The antibody Fv studied here covers a surface of the DUF982 domain-containing protein from Xanthobacter made up of short strands, the loops around them and a neighboring stretch of helix.

Target sequence: MARHWQTPLSRQIWLPDGSTLSTLADCGRVLLRRFAAGQGGAELDAAFQALIGAAEACRPEDVAFAERKVRLFFRTRALL

Starting Fv: VH: QVQLQESGPGLVKPSETLSLTCTVSGFSVSDAEVHWVRQAPGKGLEWLGVINEDGDTFYNTPFTSRLTISVDTSKNQFSLKLSSVTAADTAVYYCARQHSREDDHWGQGTLVTVSS VL: EIVLTQSPDFQSVTPKEKVTITCRASQSVTSRLHWYQQKPDQSPKLLIKHATNLASGIPSRFSGSGSGTDFTLTINSLEAEDAATYYCQQTDKAPGTFGQGTKLEIK

This is the structural model for those sequences.
């Protein structure tokens, strides 16, 4: 169904280089641009799946879950 | 309602440390990005730095060695310290809350003069 | 660092006229560009958020347009109270830089 990628995050994410991520789309763009398939493994796949789920459902709990998965992936890559 | 108020000494001697506080109400310090901005007399706005909800700080490049931004959750206060000041640091200093979904809120500003 | 360059630096204008102020970013800031109005001895006041969104309580004669690197603030029938300095700011990437300002005066 429709995917609402401009759905805002509950708290924006600050990357170490000073970039900010404010929407589900912002998160997806960074994951796609900075990590090739295979470089992210299961954690990257889980973060993408959570983002897609949140973009489809647009529920606050799904956004929060996607945020947690994205933040966890970035921390394991020393990006947070 | 969200309010921010800057306070601190109006006069600081050269080479000393400028210390300001921003007292906030109407929002949780754990749910805020607070930015510091200054404006030298007759000049434009200069972004100094930010502290986010997680306590991470980002500073404008010229200030990375002299600037510290912090938060005291028990006092609902944000703090700015700028070390080794010179006359070039004379400015009105603002704290501001920016939010991805809500309107901005700015303090009224406080003038700090660096003079012997 | 993303540099924002405003044009013009200064403009003296007649009431009721249309005023256009531009802001150019040194790299794309997407739509994360904001416009502020500042009157003497006052804090900056948000006019436009995210390039086009009018802030609460701001008169509809103010509008914003643009994305990427080129942005415009328009005042469609200038009023005397609009005499002020106007700043653009980007928040796409720290430092959250401001343009150098555009001062409007009333003839």
């Amino acid at each position: 169904m429709a995917r609402h990628w401009q759905t805002p995050l509950s708290r924006q994410i600050w990357l170490p280089d000073g970039s900010t991520l404010s929407t589900l789309a912002d998160c997806g763009r960074v994951l796609l641009r900075r990590f090739a398939a295979g470089q992210g493994g299961a954690e990257l796949d889980a973060a993408f799946q959570a983002l897609i789920g949140a973009a489809e459902a647009c529920r606050p709990e799904d956004v929060a879950f996607a945020e947690r998965k994205v933040r966890l992936f970035f921390r394991t890559r020393a990006l947070l | 309602q969200v309010q921010l108020q800057e306070s601190g000494p109006g006069l600081v001697k050269p080479s000393e440390t400028l210390s300001l506080t921003c007292t906030v109400s109407g929002f949780s310090v754990s749910d805020a990005e607070v930015h510091w901005v200054r404006q030298a007399p007759g000049k434009g706005l200069e972004w100094l730095g930010v502290i986010n909800e997680d306590g991470d700080t980002f500073y404008n490049t010229p200030f990375t060695s002299r600037l510290t931004i912090s938060v005291d959750t028990s006092k609902n206060q944000f703090s700015l310290k700028l070390s080794s000041v010179t006359a070039a640091d004379t400015a009105v200093y603002y704290c501001a809350r920016q939010h991805s979904r809500e309107d901005d809120h700015w303090g009224q500003g406080t003038l700090v003069t660096v003079s012997s | 660092e993303i540099v924002l360059t405003q044009s013009p630096d200064f403009q003296s204008v007649t009431p009721k006229e249309k005023v256009t102020i531009t802001c150019r970013a040194s790299q794309s800031v997407t739509s994360r560009l904001h416009w502020y109005q500042q009157k003497p001895d006052q804090s900056p006041k948000l006019l436009i958020k995210h390039a086009t969104n009018l802030a609460s309580g701001i008169p509809s004669r103010f509008s914003g347009s643009g994305s990427g690197t080129d942005f415009t603030l328009t005042i469609n029938s200038l009023e005397a109270e609009d005499a002020a300095t106007y700043y653009c700011q980007q928040t796409d990437k720290a430092p959250g830089t401001f343009g150098q300002g555009t001062k409007l005066e009333i003839k």

Residues are numbered sequentially along each chain, and antibody positions are marked heavy or light. All structures and outcomes are computed, and none has been confirmed by experiment. Each mutant is compared with the parent, the best design so far, which at first is the starting Fv.

What does light Thr30Tyr do in CDR-L1?

Result: The mutant is more likely to bind, by the model, and becomes the parent. Threonine has no steady contact with the target, whereas tyrosine lies against target Arg29 and hydrogen-bonds to target Arg33. The longer side chain probably helps by spanning the gap to these helix residues.

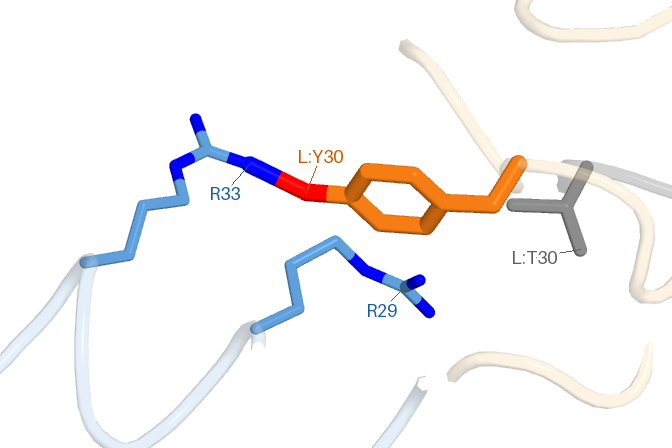
Light Thr30Tyr with target Arg29 and Arg33, showing the old side chain in gray, the new one in orange and target residues in blue. Dashes in these pictures mark polar contacts in a single prediction; the text counts only contacts that most of the models share.

How does light Arg32Lys fare in the same loop?

Result: The model rates this mutant far more likely to bind, and the substitution is carried forward. Lysine keeps the salt bridge to target Asp26 and the hydrogen bond to the backbone of target Thr20, but gives up arginine's other contacts with target Thr20 and Gln12. Its compact charged tip may fit this site better, though the contacts alone do not explain so large a gain.

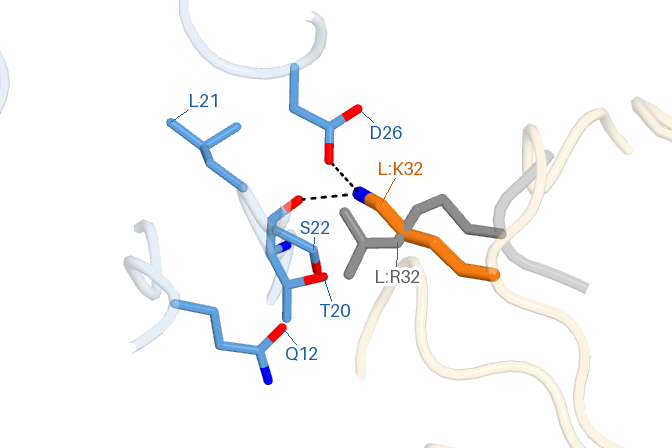
Light Arg32Lys with target Gln12, Thr20 and Asp26.

What follows from heavy Asn52Leu in CDR-H2?

Result: Predicted binding is about the same, so the parent stays. Leucine rests against target Trp14, as asparagine does. Elsewhere, heavy His35 gains contact with that tryptophan, while heavy Asp54 loses its salt bridge to target Arg11. These changes may offset each other.

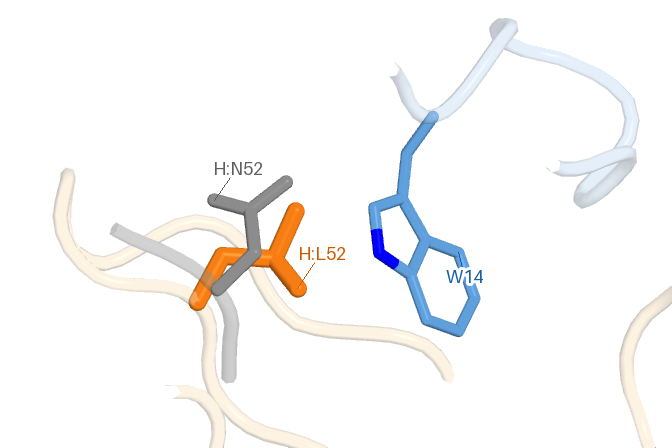
Heavy Asn52Leu beside target Trp14.

Does heavy Phe58Tyr, which adds a hydroxyl in CDR-H2, change the outlook?

Result: By the model, the mutant is about as likely to bind as the parent, and phenylalanine is kept. Either ring sits against target Trp14 and Gly18, and the hydroxyl finds no partner on the target in this structure.

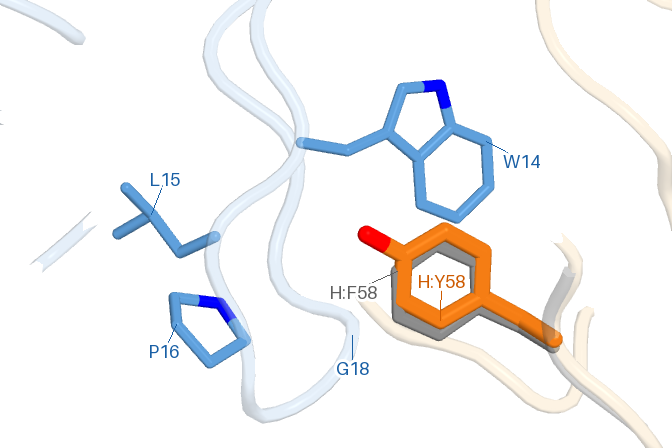
Heavy Phe58Tyr with target Trp14, Leu15, Pro16 and Gly18.

What happens with heavy Arg101Asn in CDR-H3?

Result: The modelled chance of binding hardly moves, and arginine stays. Both residues touch target Pro8, but the hydrogen bond shifts from the backbone of target Pro8 to that of Leu9. This looks like an even exchange, with little depending on the positive charge.

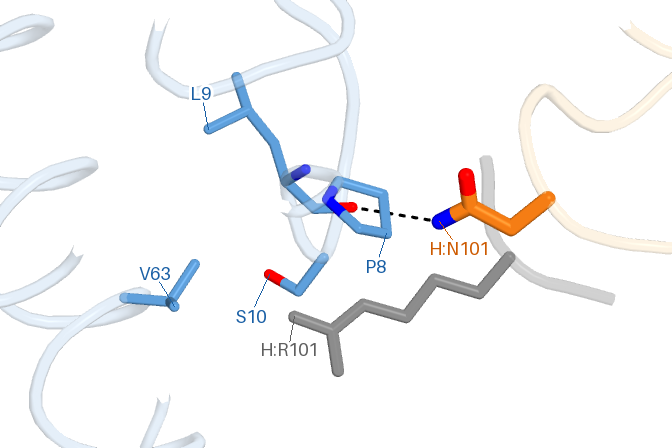
Heavy Arg101Asn with target Pro8, Leu9 and Ser10.

How does heavy His99Asp, also in CDR-H3, compare?

Result: The model finds little difference, and the substitution is set aside. Histidine only grazes target Ser10, and aspartate makes no lasting target contact. The position seems to contribute little to the interface with either residue.

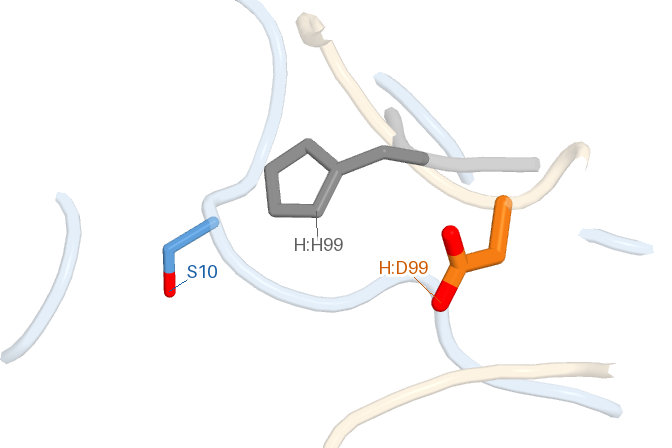
Heavy His99Asp near target Ser10.

What comes of shortening a CDR-H2 side chain with heavy Glu53Asp?

Result: Binding is predicted to be about as likely as before, so glutamate remains. Glutamate lies alongside target Arg11, while aspartate forms a salt bridge with it. Charged groups must shed some water to pair, a cost that may cancel the attraction here.

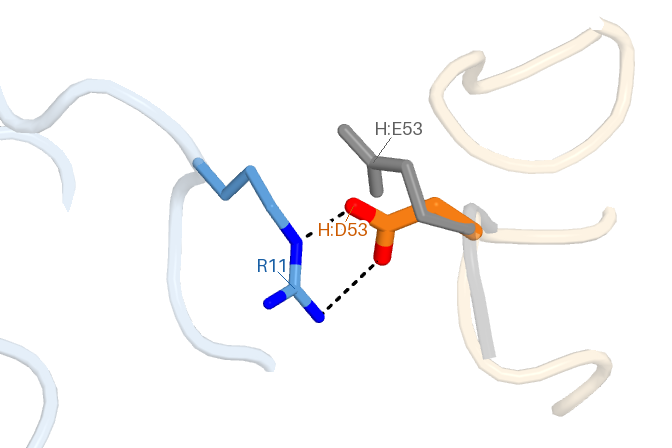
Heavy Glu53Asp beside target Arg11.

What is the effect of heavy Glu33Ile in CDR-H1?

Result: The mutant is roughly level with the parent in the model and is not adopted. Isoleucine keeps glutamate's close contact with target Gln12 and Trp14, but its side chain cannot hydrogen-bond to them. Heavy Glu53 picks up a hydrogen bond to target Trp14, which may compensate.

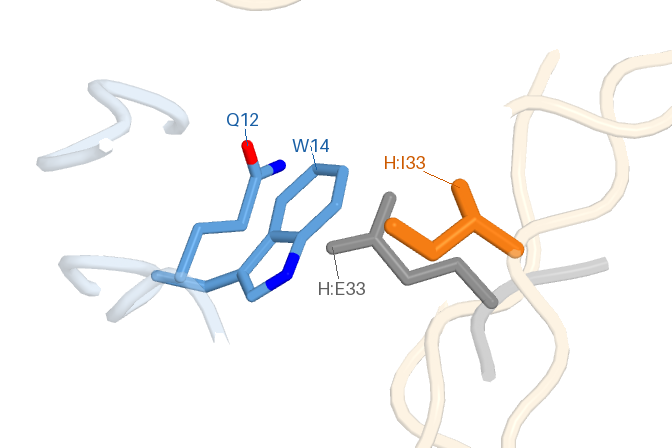
Heavy Glu33Ile with target Gln12 and Trp14.

How does CDR-H3 respond to heavy Arg101Val?

Result: The predicted likelihood of binding is essentially unchanged, and the parent stands. Valine still meets target Pro8 but lacks arginine's hydrogen bond to its backbone. Since arginine, asparagine and valine fare alike, neither charge nor hydrogen bonding appears decisive here.

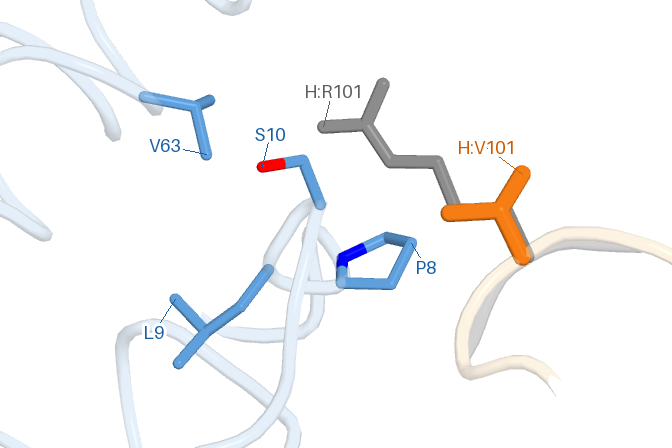
Heavy Arg101Val with target Pro8, Leu9 and Ser10.

What does heavy Ser100Ile do at the adjacent position?

Result: Binding becomes more likely, by the model, and this mutant is the new parent. Serine hydrogen-bonds to the backbone of target Leu9, whereas isoleucine nestles among target Leu9, Arg11, Gln12 and Ser22. Even polar residues offer carbon surfaces to a nonpolar side chain, and this broader fit probably explains the gain. The backbone of target Leu9 also keeps a partner, now bonding to heavy Arg101.

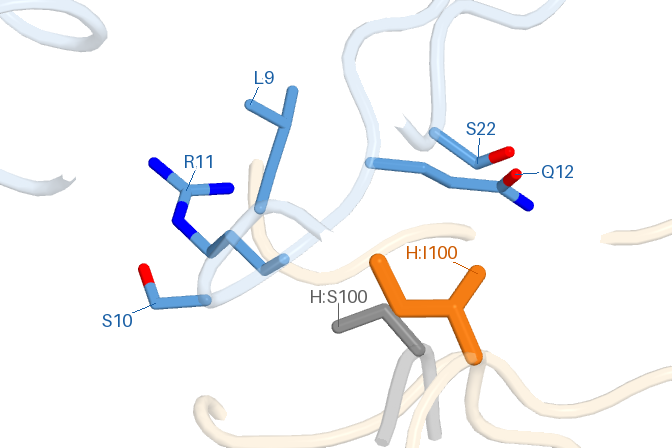
Heavy Ser100Ile with target Leu9, Arg11, Gln12 and Ser22.

Does light Lys93Thr matter in CDR-L3?

Result: The model sees about the same chance of binding, so lysine is retained. Lysine reaches target Asp17 and Ser19, and the shorter threonine reaches only the serine. Lysine forms no salt bridge with that aspartate, which may be why its charge is dispensable.

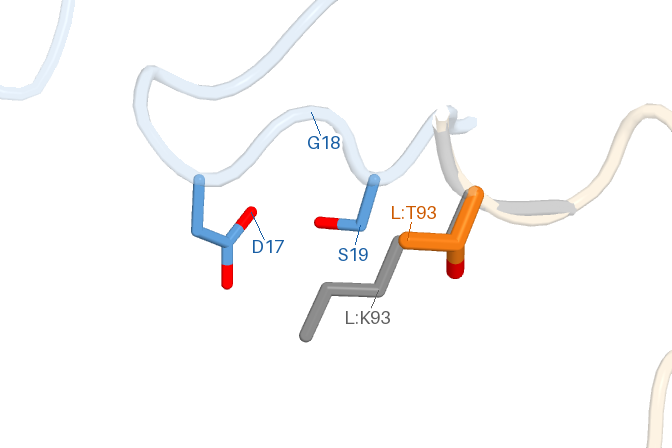
Light Lys93Thr with target Asp17, Gly18 and Ser19.

What happens when light Tyr30Phe removes a hydroxyl from CDR-L1?

Result: Predicted binding holds about steady, and tyrosine stays. Phenylalanine keeps the contact with target Arg29 and loses the hydrogen bond to target Arg33. That bond therefore seems to add little in this parent.

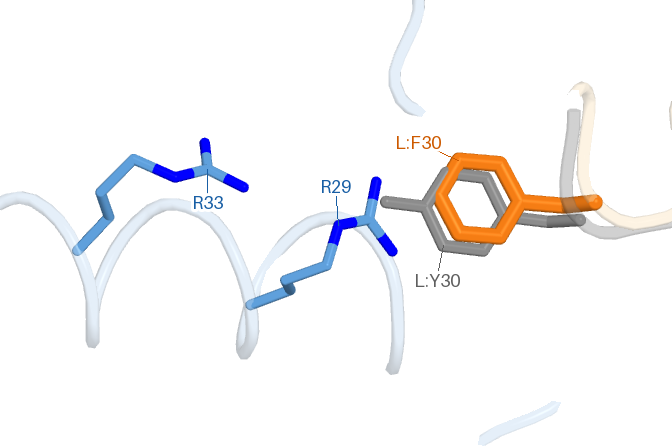
Light Tyr30Phe with target Arg29 and Arg33.

How does heavy Glu53Gln, which removes a charge from CDR-H2, perform?

Result: It leaves binding about equally likely in the model and is not carried forward. Glutamine leans on target Arg11 just as glutamate does. Together with the aspartate mutant, this suggests that a negative charge here matters little, despite the nearby arginine.

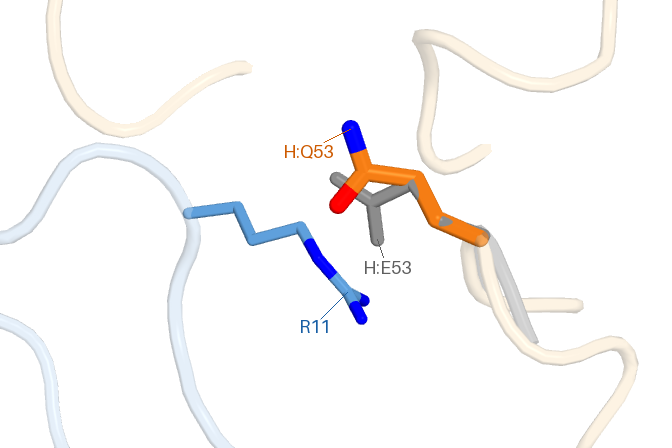
Heavy Glu53Gln beside target Arg11.

What does light Lys93Leu bring to CDR-L3?

Result: The prediction scarcely changes, and the parent is kept. Leucine holds the contact with target Ser19 and touches target Gly18 in place of Asp17. The neighboring light residues bond to the target through their backbone, which may explain why this side chain can vary.

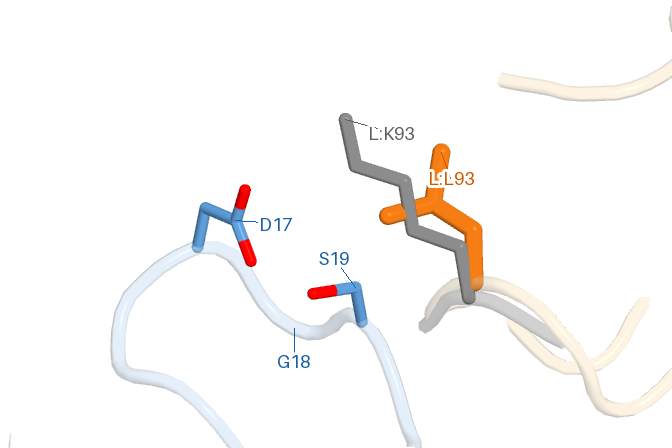
Light Lys93Leu with target Asp17, Gly18 and Ser19.

How does heavy Phe58Tyr fare now that the parent carries heavy Ile100?

Result: Once again the mutant is about as likely to bind, by the model, and phenylalanine remains. The ring keeps its contacts with target Trp14 and Gly18, and this time tyrosine also hydrogen-bonds to the backbone of target Leu15. The new bond may merely replace one with water.

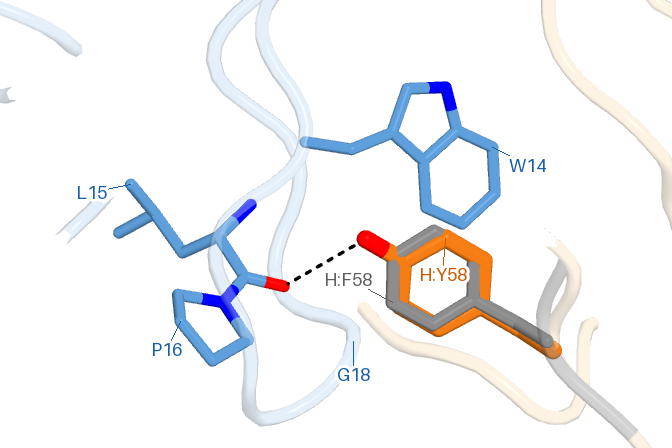
Heavy Phe58Tyr with target Trp14, Leu15, Pro16 and Gly18.

What if light Tyr30Ile replaces the CDR-L1 ring with a branched side chain?

Result: The model puts mutant and parent about even, so tyrosine is retained. Isoleucine only brushes target Asp26 and Arg29, giving up tyrosine's closer contact with target Arg29 and its bond to Arg33. The contacts do not explain this tolerance, and it casts doubt on reach to the helix as the whole reason for the earlier gain. Greater bulk or nonpolar surface than threonine offers may be what tyrosine, phenylalanine and isoleucine usefully share.

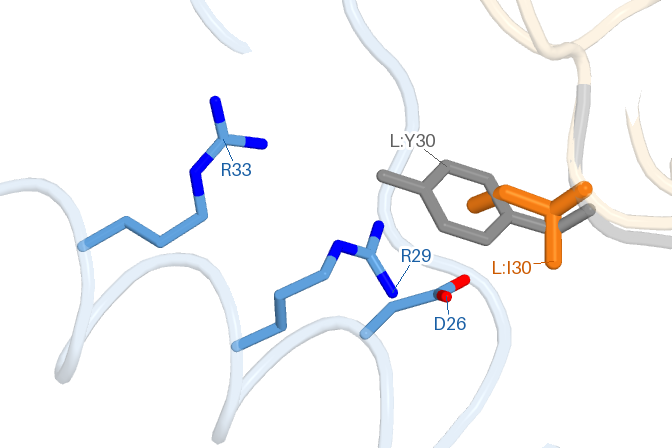
Light Tyr30Ile with target Asp26, Arg29 and Arg33.

The best design overall combines light Thr30Tyr/Arg32Lys with heavy Ser100Ile. By the model, it is far more likely to bind than the starting Fv, and its interface is predicted with confidence.

Final Fv: VH: QVQLQESGPGLVKPSETLSLTCTVSGFSVSDAEVHWVRQAPGKGLEWLGVINEDGDTFYNTPFTSRLTISVDTSKNQFSLKLSSVTAADTAVYYCARQHIREDDHWGQGTLVTVSS VL: EIVLTQSPDFQSVTPKEKVTITCRASQSVYSKLHWYQQKPDQSPKLLIKHATNLASGIPSRFSGSGSGTDFTLTINSLEAEDAATYYCQQTDKAPGTFGQGTKLEIK

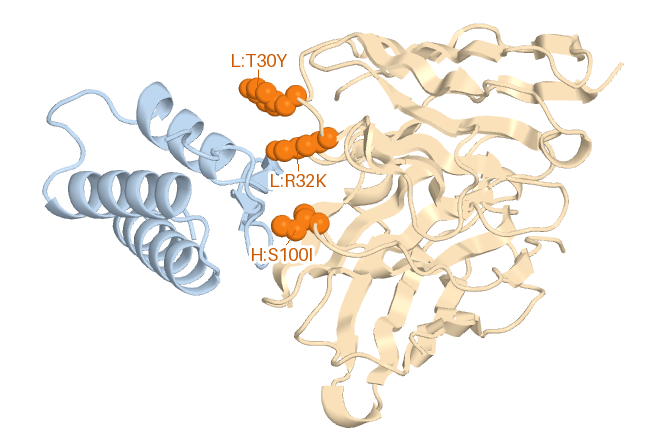
The whole final complex, with the target in pale blue, the Fv in pale orange and the side chains that differ from the start as orange spheres.

Against this target, the predictions most strongly favor lysine over arginine at light 32, paired with target Asp26 and the backbone of target Thr20. They also favor isoleucine over serine at heavy 100, fitting among target Leu9, Arg11, Gln12 and Ser22. At light 30, facing target Arg29, tyrosine is preferred to threonine, and phenylalanine or isoleucine does about as well as tyrosine.

The rest of the modelled interface rests largely on the target's strands. Heavy Glu33, Val50, Asn52 and Phe58 surround target Trp14, while the backbone of light Thr91, Asp92 and Ala94 hydrogen-bonds to target Thr20 and Gly18. Nearby, heavy Asp54 pairs with target Arg11. Heavy 33, 52, 53, 58, 99 and 101 and light 93 accept the substitutions tried without clear gain or loss.

The predictions thus argue against threonine at light 30, arginine at light 32 and serine at heavy 100. They also give no reason to choose a side chain merely because it adds a hydrogen bond or salt bridge.